# Fitting a minibinder to a MarR family regulator

How does a small helical protein hold on to a surface where greasy side chains lie among acidic ones? It has to cover the nonpolar patches without burying charges that have no partner. That is the problem posed by this site on a MarR family transcriptional regulator from Desulfovibrionaceae.

Target sequence: MQYDIEQTASYLIYRVGRLLRIRVVQHFAEKGLDISPEQWELLLRIAEKGTPTLGDLADPLANDHPNVTRQVNGLVSLGLAVKTRHPEDRRSHVVSVSPQGQALINEHLPDLIEAKAEFFDGLDQNDVSSLITNLQTILGNLSR

Starting binder, 70 residues: MTEEQKKQLEEFKKYMKENREKIKSSGNPLLGALLLLYTFAQQNPEVRILIRENKKEIIKEIKKVLEEIQ

Predicted starting complex, target first:
């Protein structure tokens, strides 16, 4: 049987991720906004965590503190996030979403949700649950 | 908003209340509610039209429910 790289799970994961990234690029470009998919994702992660430290935002799998610091500083320069001194540990900083950053989330997340939901057409709830579980298992293996 | 869309919105608001603990565990309840809307839209494809046509009203209604459960 001939090996077909385009049917491997790893290639399919890569391609789905790339196409989803392109959709975010297209969305903000259509709105005249210069926000990268990485900045958008980071803004959502900051919002979800409330007031994380830079360390809380680092992903030991794929990421590193210098890249997270650079991206947070980018959000701050865009006025979408605020970096302040940690209230109980003055040696560290926390990050929060600015009012403008929250407005950006409120304005654009519903459109991106609507677009992303259609990608799952043809999959039932069990299919989506199994996909999530399998991806989490793979992420766990990669973190070793 | 059509009568069908009003019905879908009320069903989503009920869904939010049934999932209040997921919303409360989020550091950003509005974001948590929007992620629930994503799950709801996956299960109910017609909800995508509700979202597309009524964004501002949906956000207003979400905020009202968030005040009730907090």

All structures and binding effects described here come from computational prediction, with no laboratory testing. Each variant is compared with the parent sequence, the best design so far. Replacements are always in the binder, and the residues they touch belong to the target.

## Arg52→Asn

Arg52, on the binder's third helix, forms a salt bridge with Glu114. Can a neutral amide stand in?

The variant scores below the parent sequence, with no reliable binding pose. Shorter and uncharged, asparagine probably cannot replace the ion pair.

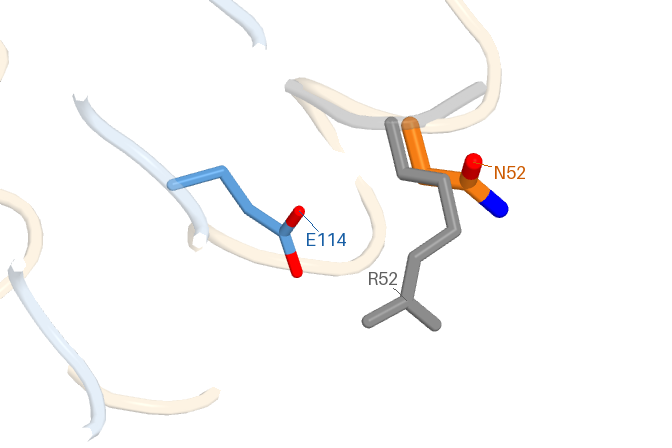
Arg52→Asn overlaid on the parent's pose near Glu114, with the old side chain gray, the new one orange and the target blue. Each close-up shows one of several predicted models, with close polar atoms joined by dashes; the text counts only contacts that most of the models share.

## Leu31→Phe and Gln42→Phe

On the second helix, Leu31 rests against Leu44, Ala47 and Glu48, and Gln42 against Ala117 and Phe120. What do two aromatic rings do here?

They score below the parent, and the placement becomes uncertain. Crowding is plausible, but this variant cannot show which ring is responsible.

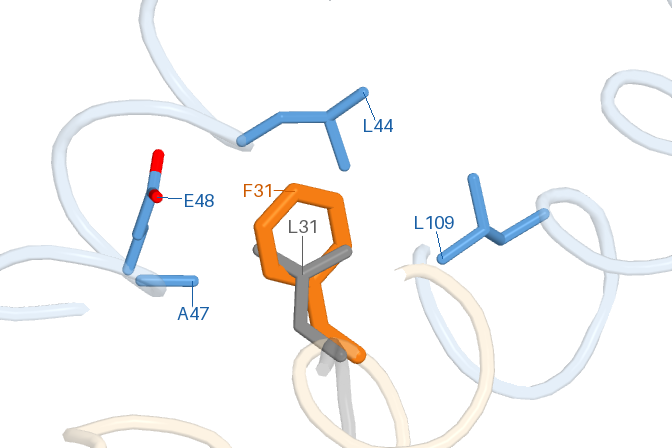
Leu31→Phe with target Leu44, Ala47, Glu48 and Leu109.

## Leu30→Thr, Tyr38→Trp and Arg48→Lys

Leu30 grazes Gln102 and Asn106, and Tyr38 lies on Ile113 and Lys116. Arg48 stretches along Glu114, Ala117 and Glu118 and pairs with Asp121. How does the interface take these replacements?

The variant scores about level and is set aside. Thr30 and Trp38 keep their predecessors' partners. Lys48 retains Glu118 and the Asp121 bridge, while Arg52 now packs against Glu114. Preserving the positive charge may explain the tolerance.

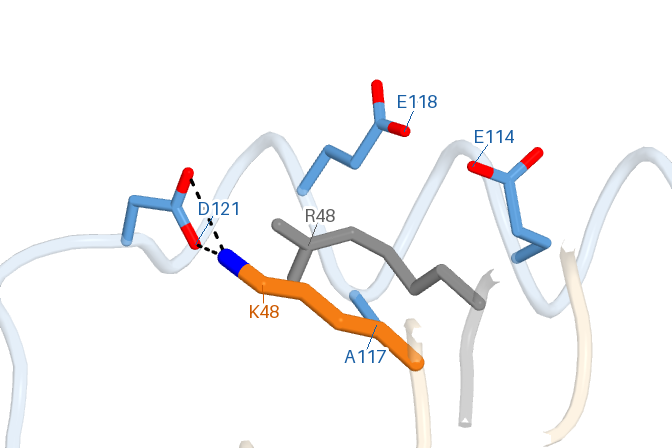
Arg48→Lys with target Glu114, Ala117, Glu118 and Asp121.

## Leu34→Arg, Arg52→Met and Ile59→Thr

Leu34 meets Leu109, Arg52 pairs with Glu114, and Ile59 sits on Pro110. Can charge and grease be redistributed this way?

This combination scores below the parent and has no dependable pose. A charge facing leucine, a missing salt bridge or reduced nonpolar cover could each contribute.

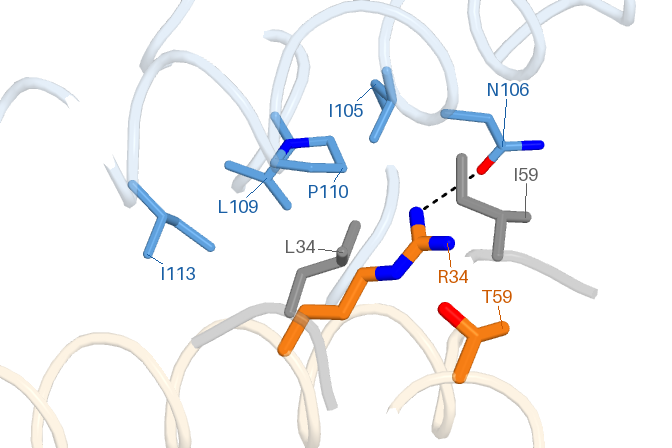
Leu34→Arg and Ile59→Thr with target Asn106, Leu109, Pro110 and Ile113.

## Met16→Leu, Leu30→Ile and Gln42→Phe

Met16, on the first helix, has no lasting target contact. Leu30 brushes Gln102 and Asn106, and Gln42 touches Ala117 and Phe120. What comes of changing all three?

The variant scores far above the parent sequence and takes its place. Phe42 reaches Phe120, Gln125 and Val128, and Arg52 packs against Glu114, while the contacts at 16 and 30 are unchanged. The ring is a tempting explanation, but the replacements arrive together. Its acceptance here does cast suspicion on Phe31 in the earlier pair.

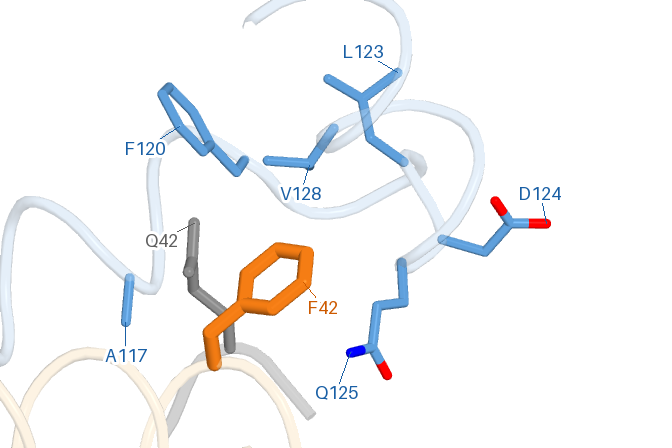
Gln42→Phe with target Ala117, Phe120, Gln125 and Val128.

## Leu34→His

Leu34 packs against Leu109. Will a polar ring serve?

Histidine scores far below the parent, leaving no credible pose. As the arginine variant also suggests, this spot probably needs a nonpolar side chain.

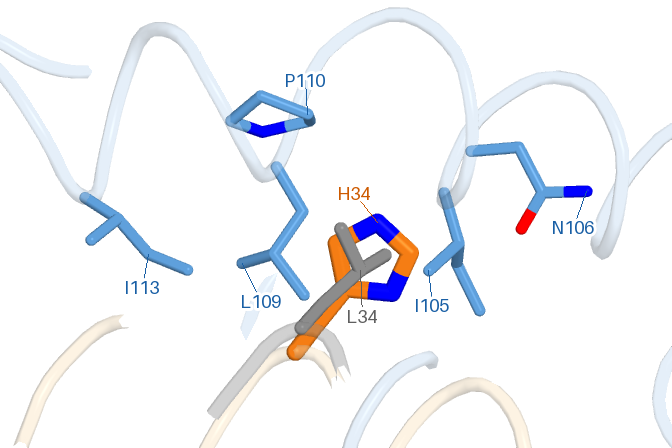
Leu34→His with target Ile105, Leu109 and Ile113.

## Phe42→Gln

Phe42 contacts Phe120, Gln125 and Val128. What happens when glutamine returns?

The variant scores roughly even, and the parent keeps Phe42. Gln42 only skims Phe120 and Val128, so the ring's packing appears dispensable. The earlier gain more likely involves Leu16, Ile30 or both, though their contacts do not explain it.

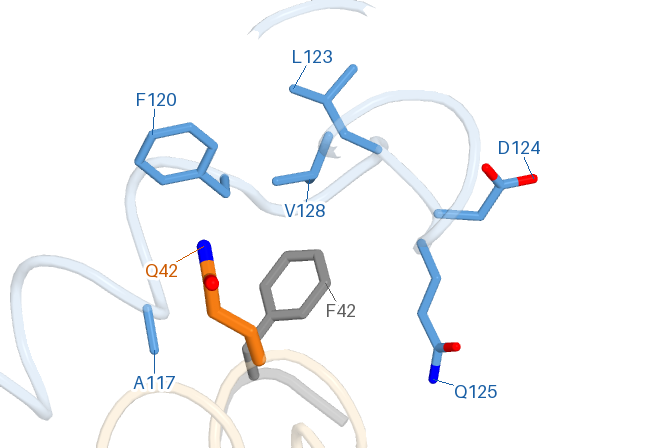
Phe42→Gln with target Phe120, Gln125 and Val128.

## Lys63→Tyr

Lys63, on the third helix, just reaches Asn106. Does tyrosine make a difference?

It scores on a par with the parent and is not kept. Tyr63 hydrogen-bonds to Asn106, but such a peripheral bond may merely replace one to water.

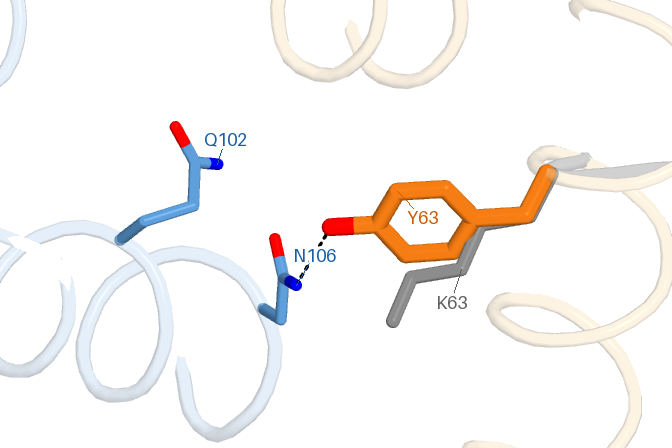
Lys63→Tyr with target Gln102 and Asn106.

## Tyr38→Val and Phe42→Lys

Tyr38 covers Ile113 and Lys116, while Phe42 covers Phe120, Gln125 and Val128. Can both rings go?

The pair scores far below the parent. Val38 retains only Ile113, and Lys42 hardly reaches Val128. Since glutamine is tolerated at 42, a charge beside this greasy patch is one suspect, though valine may share the blame.

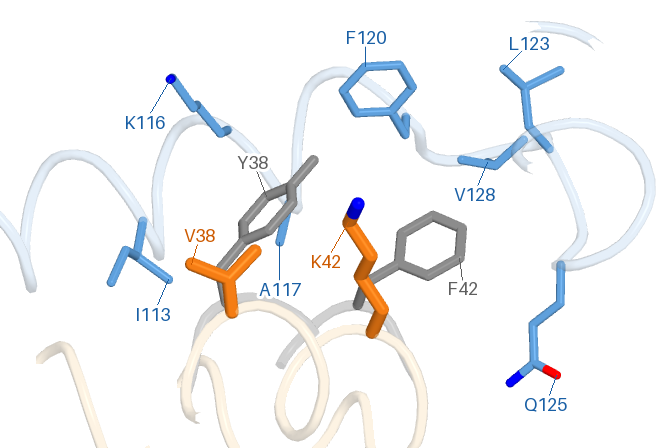
Tyr38→Val and Phe42→Lys with target Ile113, Lys116, Phe120 and Val128.

## Ala41→Met

Ala41, on the second helix, lightly touches Ala117. What does a longer side chain do?

Methionine scores about the same, so the parent stands. It packs against Ile113 and Ala117, and Asn28 gains a backbone hydrogen bond with Ala47. However, Phe42 loses Val128 and Arg48 loses Glu118, so the changes may cancel.

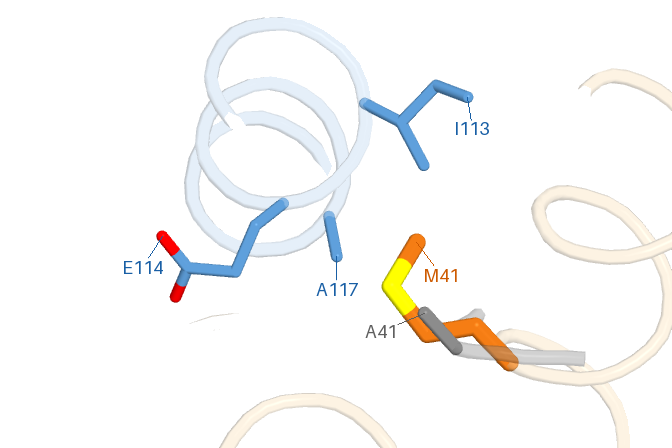
Ala41→Met with target Ile113, Glu114 and Ala117.

## Leu37→Tyr

Leu37 makes only glancing contact with Ile113. Is there a place for tyrosine?

The variant scores far below the parent, and Tyr37 holds no consistent target contact. Losing so faint a touch hardly explains this; the ring may disturb the binder's own packing.

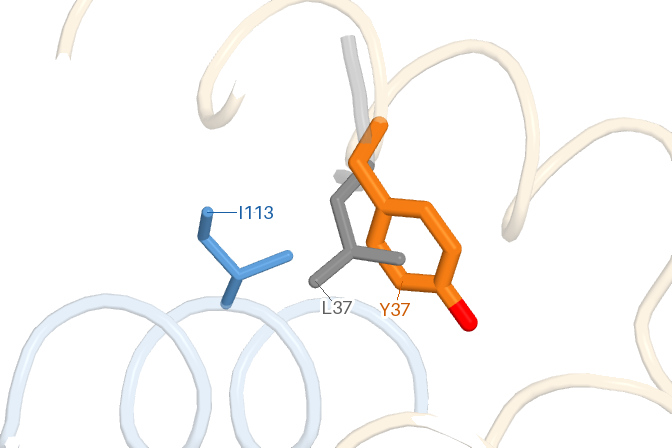
Leu37→Tyr with target Ile113.

## Leu35→Lys

Leu35 sits at the edge of contact with Glu48. How does a positive charge fare?

Lysine scores above the parent, and this variant becomes the parent sequence. Lys35 forms a salt bridge with Glu48, which also gains a hydrogen bond from Ser26. Asn28 bonds to Ala47 through their backbones, and Leu34 reaches Ile113. Giving the acid a partner probably helps seat the neighboring loop.

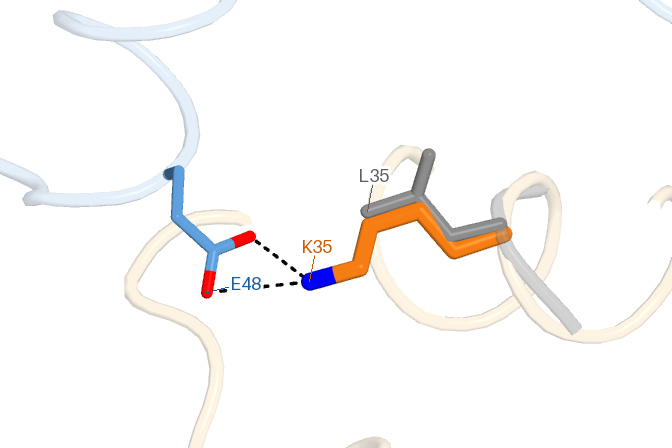
Leu35→Lys with target Glu48.

## Phe42→Tyr, Arg48→Leu and Ile59→Arg

In this parent, Phe42 touches Phe120, Asp124, Gln125 and Val128, and Ile59 rests on Asn106. Arg48 lies along Glu114, Ala117 and Glu118, bonding to Ala117's backbone and pairing with Asp121. What if the charge moves from 48 to 59 while the ring gains a hydroxyl?

The result scores far below the parent, with no settled pose. Leucine cannot pair with Asp121, a plausible cost, but no replacement is isolated.

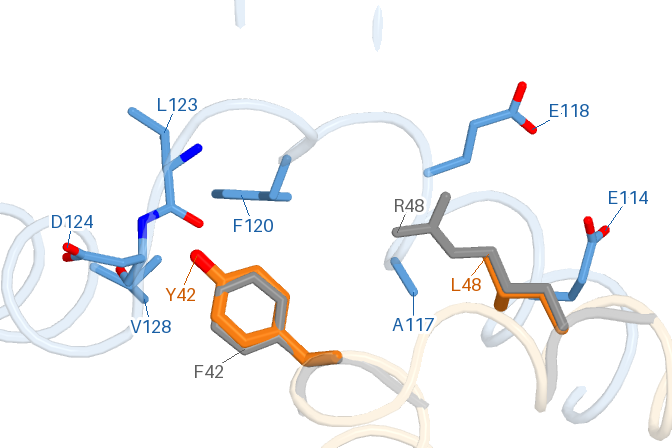
Phe42→Tyr and Arg48→Leu overlaid on the parent's pose, with target Glu118, Phe120 and Val128.

## Gly27→Arg, Lys35→Arg and Arg48→Tyr

Gly27, in the loop, makes a backbone hydrogen bond with Glu48. Lys35 pairs with that same acid, and Arg48 with Asp121. How do two new arginines and a ring compare?

They score far below the parent. Arg35 keeps its bridge, but Arg27 trades the backbone bond for contact with Lys49 and Gly50. Tyr48 lies on Ile113, Glu114 and Ala117 without the Asp121 bridge. The contacts that Ser26, Asn28 and Leu34 gained with Lys35 disappear. A disturbed loop and the lost charge at 48 may both matter.

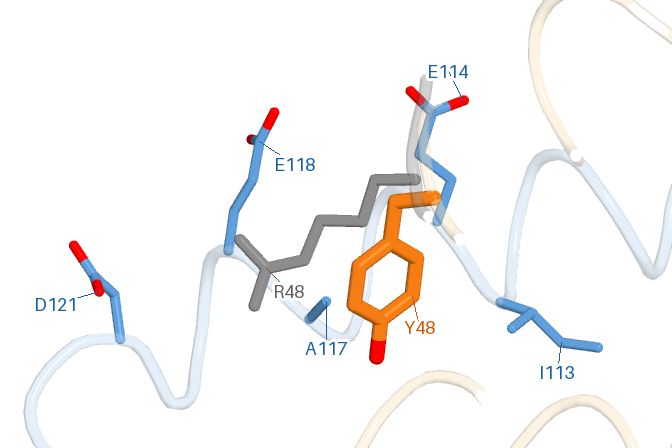
Arg48→Tyr with target Ile113, Glu114, Ala117 and Asp121.

## Phe42→Trp, Ile51→Glu and Arg52→Lys

Phe42 occupies the patch around Val128, Ile51 contacts Pro110 and Glu114, and Arg52 pairs with Glu114. Does the site accommodate a larger ring, an acid and a different base?

The variant scores far below the parent and cannot be placed reliably. Repulsion between Glu51 and the target's Glu114 is a likely factor, though the other replacements may contribute.

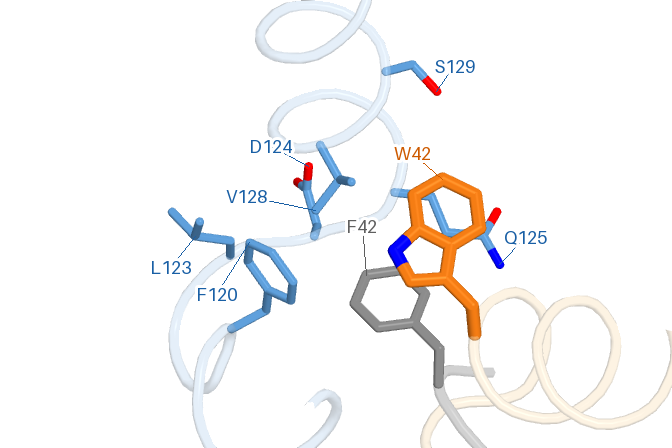
Phe42→Trp with target Phe120, Asp124, Gln125 and Val128.

## Tyr38→Ala and Ala41→Val

Tyr38 now spans Ile113, Lys116 and Ala117, and Ala41 grazes Ala117. What follows when one shrinks and the other grows?

The pair scores above the parent and is carried forward. Ala38 keeps Ile113, and Val41 lightly touches Ile113 and Ala117. Leu34 loses Ile113, Phe42 loses Phe120, and Arg48 loses its bond to Ala117's backbone. These contacts do not explain the gain, and neither replacement earns separate credit.

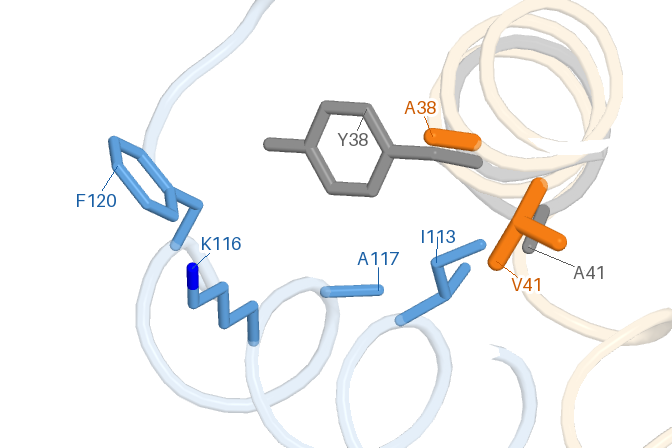
Tyr38→Ala and Ala41→Val with target Ile113, Lys116 and Ala117.

## What this target wants from a binder

The best design carries Met16→Leu, Leu30→Ile, Leu35→Lys, Tyr38→Ala, Ala41→Val and Gln42→Phe. It scores far above the start, with a confidently predicted interface.

Final sequence: MTEEQKKQLEEFKKYLKENREKIKSSGNPILGALKLLATFVFQNPEVRILIRENKKEIIKEIKKVLEEIQ

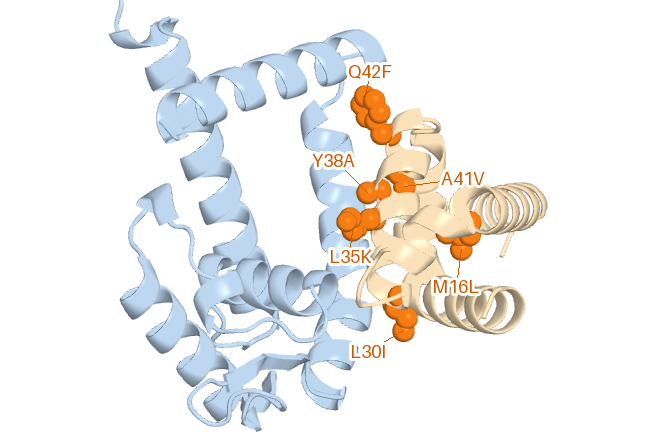
The final complex, with the target pale blue, the binder pale orange and side chains that differ from the start as orange spheres.

The predictions favor a nonpolar center: binder Leu31 against Leu44 and Ala47, Leu34 against Leu109, and Ile51 against Pro110. Around it they favor positive charges facing the target's acids: Lys35 with Glu48, Arg48 with Asp121, Arg52 with Glu114 and Lys55 with Asp111. The loop from Ser26 to Asn28 adds hydrogen bonds to Ala47, Glu48 and Gln102.

They also favor keeping Leu16 with Ile30, and Ala38 with Val41, although contacts explain neither pair. Position 42 accepts phenylalanine or glutamine. The predictions weigh against histidine at 34, tyrosine at 37 and asparagine at 52. Less certainly, they discourage a ring at 31, lysine at 42, an uncharged residue at 48 and an acid at 51.